The target is the 50S ribosomal protein L17 from Holosporaceae, a component of the large subunit of the bacterial ribosome. The site lies on its helices, where nonpolar side chains sit among charged ones, and the binder is a 65-residue minibinder that faces it with two helices.

Target sequence: MRHKQNKSKLNMKGGHRKSLFMNLSKSLIKTISDDKKIKTTLAKAKAFKPKVERMITTMKGFDSDEKIASVRRAVSFFGDKEFVMKHISLVSDKYKDRNGGYTRIIKLPRRKSDGSKMCFVELV

Starting binder sequence: QPEALELFLDMAAKKKITKAEARELGAIFFGDDFDKAVESLKRSGETDKSQMEFLEIFLAAESQQ

At the start, binder helix 1 places Met11 and Lys15 against target Phe62, with Lys15 also reaching Asp63, Ser89 and Asp93. Helix 2 lays Glu21, Glu24, Leu25, Ile28 and Phe29 along a stretch of the target from Lys67 to Met85.

All structures and outcomes here are computed rather than measured, with each mutation's effect inferred from how a structure prediction model scores the interface. Mutations are always in the binder, and each trial is compared with the baseline, the best design up to that point.

## Trial 1: Phe29Tyr

What happens when Phe29Tyr adds a hydroxyl to a ring in helix 2?

Result: The variant is inferior by the score. Phe29 rests against target Val71, Lys81, Val84 and Met85, whereas with tyrosine the model finds no reliable placement for the binder. This patch is mostly nonpolar, and a hydroxyl may crowd it or be buried without a hydrogen-bonding partner.

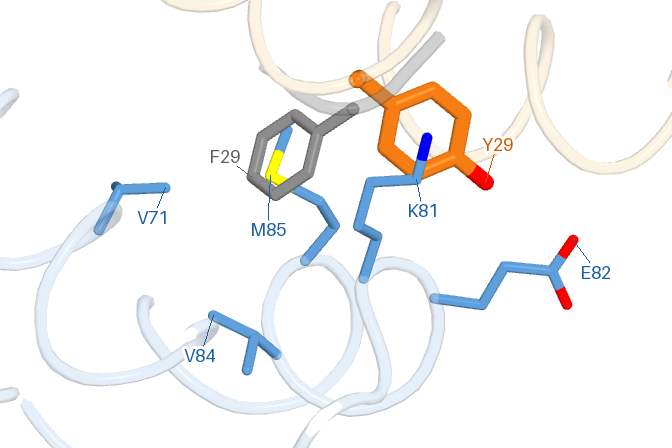
Phe29Tyr beside target Val71, Lys81, Val84 and Met85, with the old side chain gray, the new one orange and target residues blue. Dashes in these pictures mark polar contacts in a single prediction; only those that persist from model to model count as bonds in the text.

## Trial 2: Phe29Gln

How does the smaller, more flexible side chain of Phe29Gln fare?

Result: By the score, it is inferior to the baseline. The binder's position again becomes uncertain. Glutamine offers a polar amide to the target's valines and methionine, so both substitutions suggest that this patch disfavors polar groups. Phe29 stays.

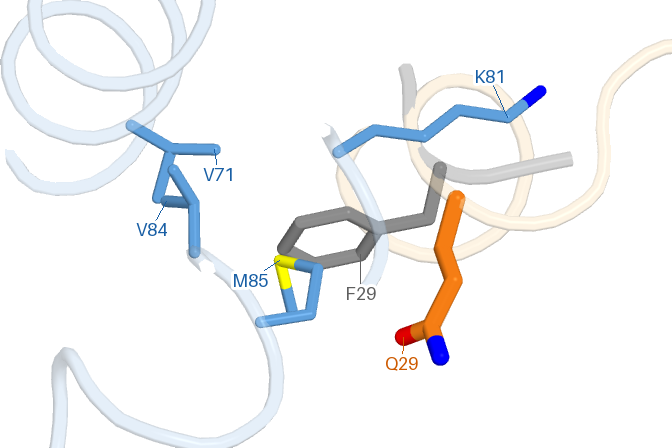
Phe29Gln among target Val71, Lys81, Val84 and Met85.

## Trial 3: Glu6Lys

Does reversing a charge in helix 1 with Glu6Lys matter?

Result: The mutation is superior by the score and enters the baseline. Neither glutamate nor lysine makes a lasting contact with the target here, so the contacts do not explain the gain. An effect on the binder's own helix or overall charge is possible.

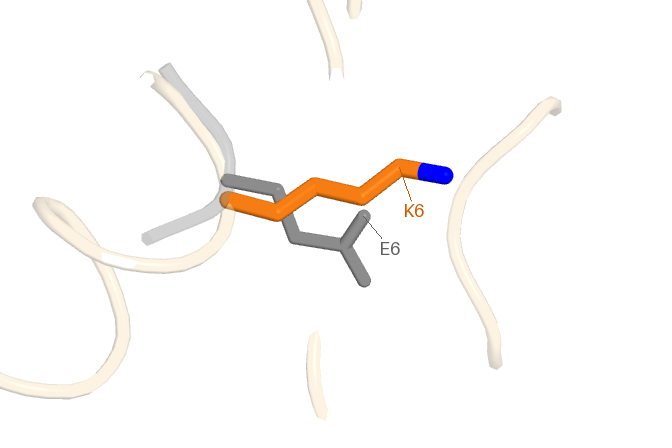
Glu6Lys, with no target residue near enough to be drawn.

## Trial 4: Ala4Asn

What does Ala4Asn do near the beginning of helix 1?

Result: It gives a design that is superior by the score, and it is kept. Ala4 only grazes target Met85, while asparagine lies against both Met85 and Glu82. Binder Lys15 loses its contact with target Ser89, but the longer reach at position 4 seems to outweigh that. An amide is also a suitable neighbor for a carboxylate, to which it can donate a hydrogen bond.

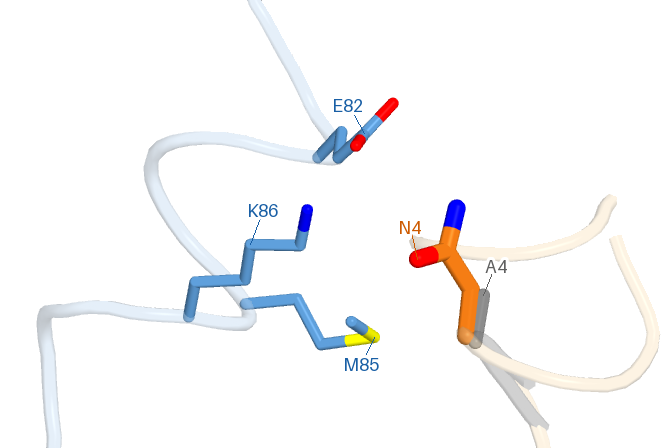
Ala4Asn near target Glu82, Met85 and Lys86.

## Trial 5: Leu25Ile

Does moving a side-chain branch with Leu25Ile make a difference in helix 2?

Result: The two designs are about level by the score. Both residues touch target Ile68 and Val71. They share the same size and nonpolar character, and this surface apparently accepts either shape. The baseline retains leucine.

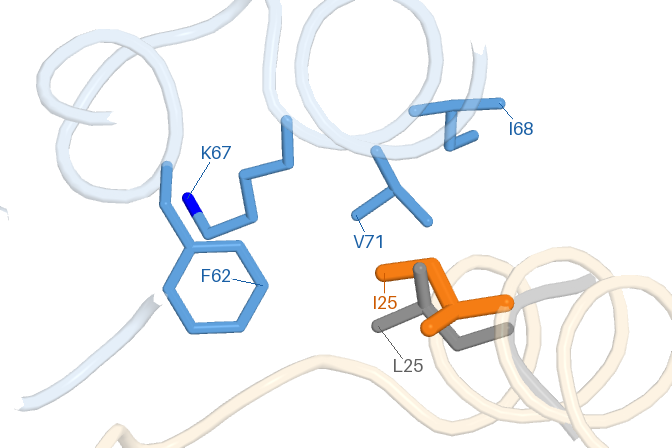
Leu25Ile with target Phe62, Lys67, Ile68 and Val71.

## Trial 6: Leu7Gln

What follows when Leu7Gln puts a polar side chain into helix 1?

Result: The score is essentially unchanged, and Leu7 remains. Glutamine leans on target Lys86 just as leucine does. Lysine has a hydrocarbon stem and a charged tip, which may explain why it tolerates either neighbor.

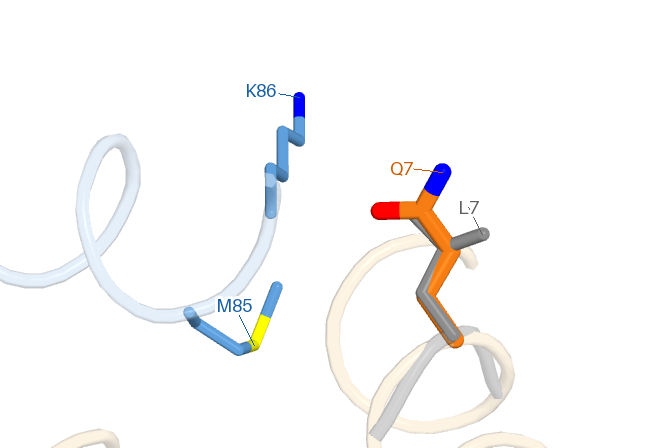
Leu7Gln next to target Met85 and Lys86.

## Trial 7: Met11Ile

How does Met11Ile, a flexible chain exchanged for a branched one in helix 1, compare?

Result: Isoleucine is superior by the score and is carried forward. It preserves methionine's contact with target Phe62 and adds one with Ser89. Elsewhere, binder Glu21 gains a salt bridge to target Lys67. The stiffer side chain may seat the binder more snugly around the aromatic ring.

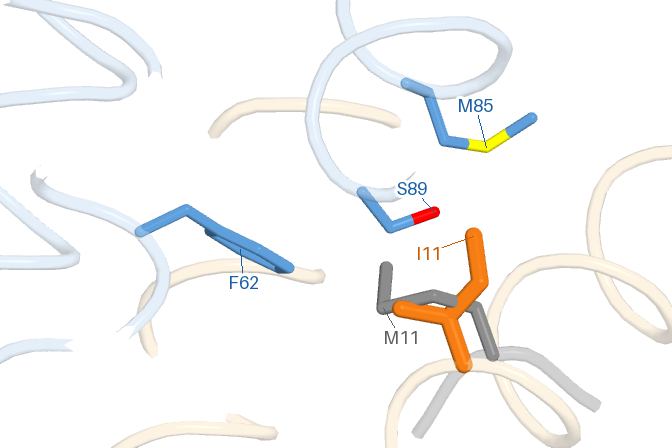
Met11Ile with target Phe62, Met85 and Ser89.

## Trial 8: Positions 4, 7, 25 and 30

What is the combined effect of Asn4Glu, Leu7Gln, Leu25Phe and Phe30Trp?

Result: This set is far inferior by the score and is discarded. No dependable complex is predicted. In the baseline, Asn4 hydrogen-bonds to target Glu82, so a glutamate there could be repelled. Larger rings might also crowd target Ile68 and Val71 at position 25, or Met85, which Phe30 only brushes. Leu7Gln made little difference on an earlier baseline, but no single mutation can be blamed.

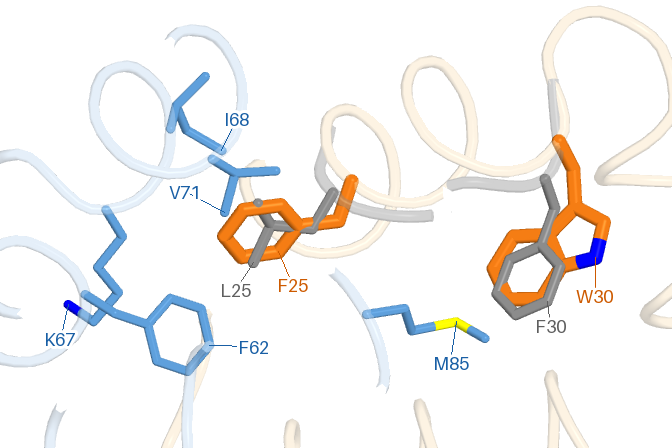
Leu25Phe and Phe30Trp with target Phe62, Lys67, Ile68, Val71 and Met85.

## Trial 9: Positions 7, 14, 24 and 28

How does the design respond to Leu7Ala, Lys14Asn, Glu24Asn and Ile28Lys together?

Result: By the score it is far inferior, so the baseline stands. The model cannot settle on a binding arrangement. The mutations remove the charges behind two salt bridges, binder Lys14 to target Asp93 and binder Glu24 to target Arg72. They also shorten the side chain touching Met85 and Lys86, and replace an isoleucine against Val71 and Arg72 with a positive charge that the arginine could repel. Any of these could contribute.

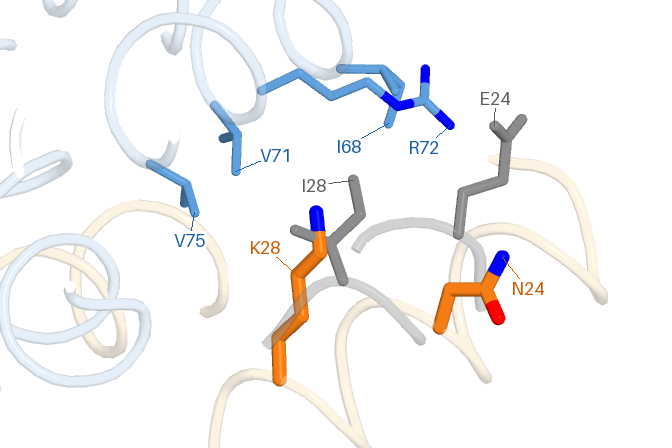
Ile28Lys and Glu24Asn, laid onto the earlier design's pose, near target Ile68, Val71, Arg72 and Val75.

## Trial 10: Ile17Phe

What does Ile17Phe change in the loop between helices 1 and 2?

Result: It roughly ties with the baseline by the score and is not adopted. Phenylalanine meets the same target residues as isoleucine, Phe62 and Lys67. In this design the larger ring seems to fit without finding any new partner.

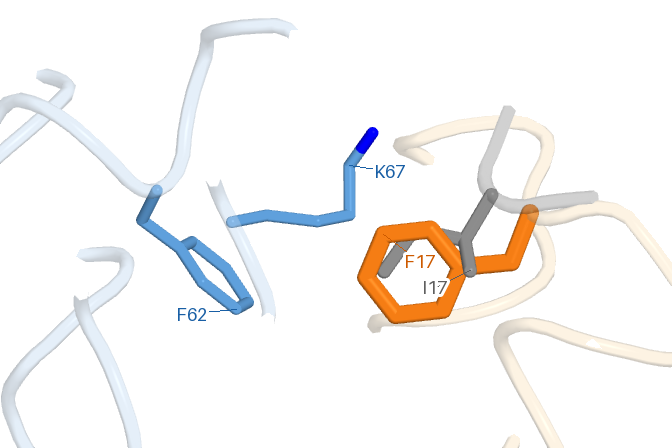
Ile17Phe beside target Phe62 and Lys67.

## Trial 11: Positions 14, 20, 29 and 64

Where do Lys14Tyr, Ala20Arg, Phe29Leu and Gln64Asn leave the design?

Result: The combination is superior by the score, and all four mutations join the baseline. Tyr14 trades lysine's salt bridge with target Asp93 for a hydrogen bond and close packing against the same residue. Leu29 maintains the contacts with target Val71, Val84 and Met85. Set beside the tyrosine and glutamine variants, this suggests that position 29 needs nonpolar character more than a ring. Positions 20 and 64 have no persistent target contact before or after. The credit belongs to the group, since none was tried alone.

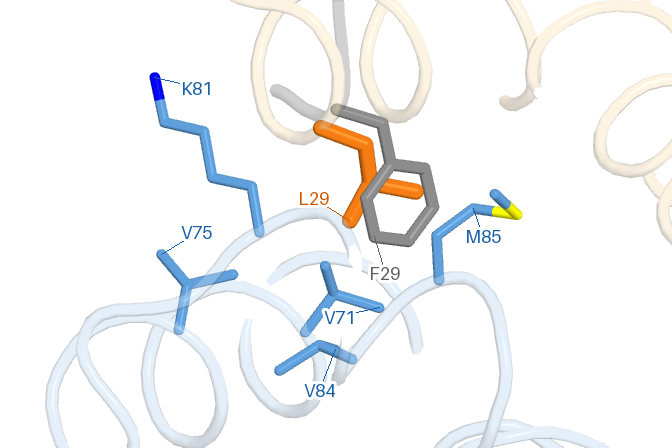
Phe29Leu among target Val71, Val75, Lys81, Val84 and Met85.

## Trial 12: Positions 7, 14, 21 and 31

What comes of combining Leu7Phe, Tyr14Arg, Glu21Lys and Gly31Asn?

Result: The variant proves far inferior by the score and is dropped. Its placement on the target is unresolved. Glu21Lys puts a positive charge where the baseline has a salt bridge to target Lys67, making repulsion plausible. The set also replaces the tyrosine at target Asp93, enlarges the side chain at Met85 and removes a flexible loop glycine that lightly touches Lys81. These effects cannot be separated.

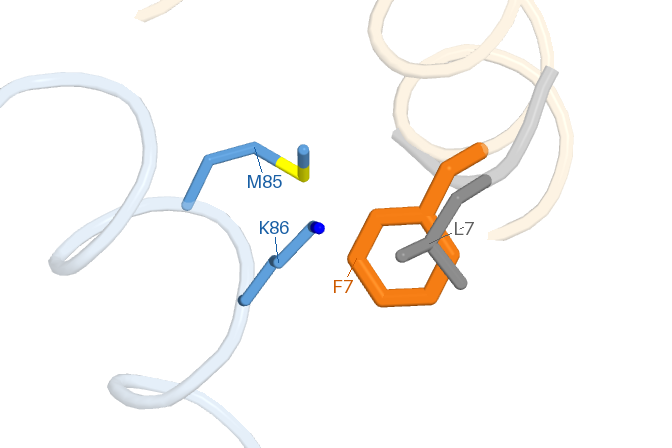
Leu7Phe, laid onto the earlier design's pose, near target Met85 and Lys86.

## Trial 13: Ile17Phe

How does Ile17Phe behave on the updated baseline?

Result: This time it is inferior by the score, and Ile17 stays. The ring still touches target Phe62 and Lys67, and binder Leu7 gains a contact with Lys86. However, binder Lys15 loses its contact with target Ser89 and its hydrogen bond to Ser92, while binder Glu24 loses its salt bridge to Arg72. The extra bulk may shift the binder, showing how a mutation's effect can depend on the surrounding sequence.

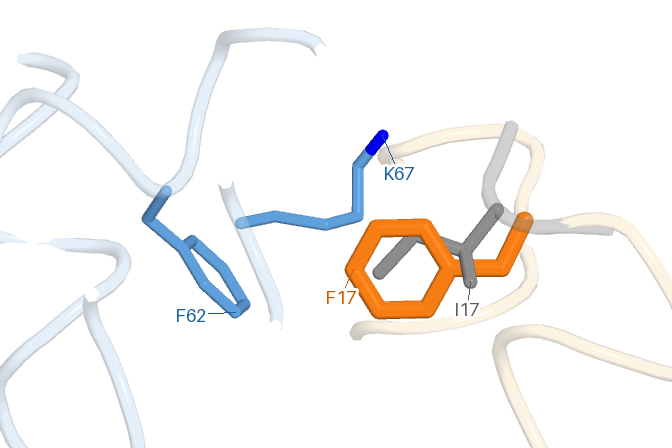
Ile17Phe with target Phe62 and Lys67.

## Trial 14: Lys15Val

What happens when Lys15Val places a short, nonpolar residue in helix 1?

Result: Valine is far inferior by the score. Lys15 lies against target Phe62 and Ser89, forms salt bridges with Asp63 and Asp93, and hydrogen-bonds to Ser92. With valine, the model has no trustworthy position for the binder, probably because this side chain has neither the length nor the charge to serve those partners. Lysine is retained.

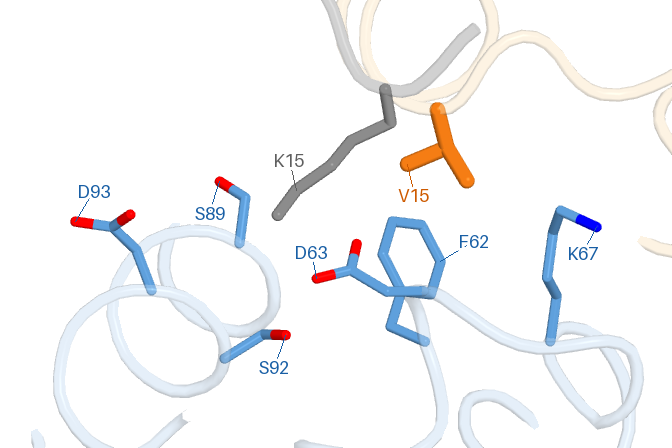
Lys15Val with target Phe62, Asp63, Lys67, Ser89, Ser92 and Asp93.

## Trial 15: Lys15Asn

And what of Lys15Asn, which puts a polar amide at that position?

Result: By the score, it too is far inferior and is set aside. Of lysine's target partners, asparagine keeps only Phe62. Binder Tyr14 also loses its hydrogen bond and packing with target Asp93, and the salt bridge from binder Glu21 to target Lys67 disappears. Polarity alone appears insufficient: a long, positively charged side chain seems to hold the neighboring contacts in place too.

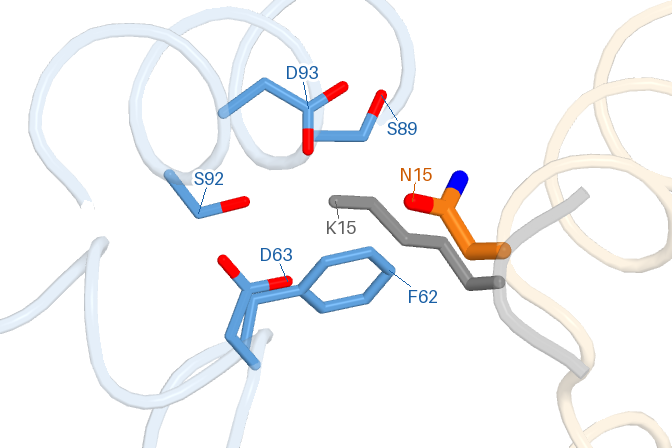
Lys15Asn with target Phe62, Asp63, Ser89, Ser92 and Asp93.

## Trial 16: Positions 8, 14, 15 and 28

How do Phe8Leu, Tyr14Phe, Lys15Ala and Ile28Met perform as a set?

Result: They are far inferior by the score, leaving the baseline unchanged. The predicted arrangement is unreliable. Losing Lys15 is a likely cause, given the two single mutations there. However, Tyr14Phe also removes the ring's hydroxyl at target Asp93, and the changes at positions 8 and 28 alter the side chains against Met85 and Arg72, respectively.

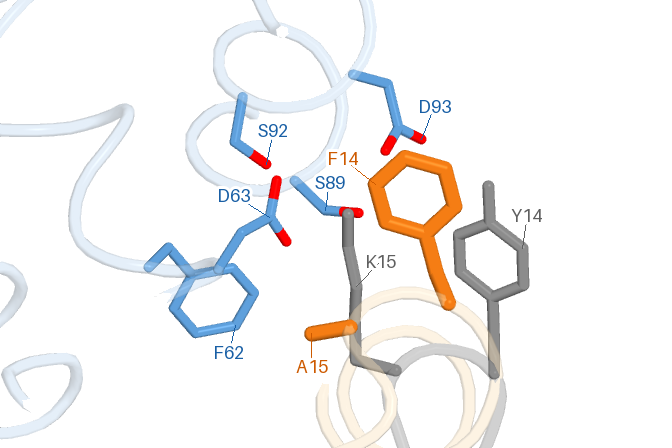
Lys15Ala and Tyr14Phe, laid onto the earlier design's pose, near target Phe62, Asp63, Ser89, Ser92 and Asp93.

## What this target wants from a binder

The best design is the baseline from trial 11, carrying Ala4Asn, Glu6Lys, Met11Ile, Lys14Tyr, Ala20Arg, Phe29Leu and Gln64Asn. It is far superior to the starting design by the score, and its interface is predicted with confidence.

Final binder sequence: QPENLKLFLDIAAYKKITKREARELGAILFGDDFDKAVESLKRSGETDKSQMEFLEIFLAAESNQ

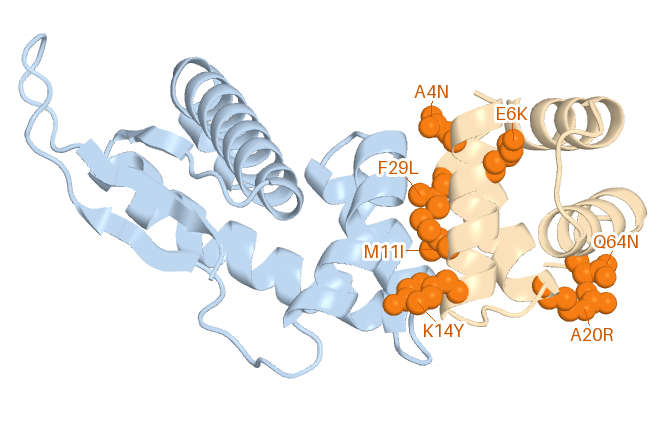
The whole final complex, with the target pale blue, the binder pale orange and side chains that differ from the start as orange spheres.

Most clearly, the predictions favor lysine at binder position 15, where it reaches across target Phe62 to Asp63, Ser92 and Asp93. They also favor nonpolar side chains on the target's nonpolar surface: isoleucine at 11 and 17 against Phe62, leucine or isoleucine at 25 against Ile68 and Val71, and leucine or phenylalanine at 29 against Val71, Val84 and Met85. Binder Leu7 and Phe8 add cover for Met85, and Ile28 rests against Arg72.

Around these, the favored design matches polar partners. Binder Asn4 hydrogen-bonds to target Glu82 and Tyr14 to Asp93, while binder Glu21 and Glu24 pair with target Lys67 and Arg72. Of these four residues, only Asn4 was tested on its own.

The predictions argue against short, uncharged residues at 15, polar groups at 29 and, in the later design, a bulky ring at 17. Placing like charges beside target Glu82, Lys67 or Arg72 also looks unfavorable, though that evidence comes only from combined mutations.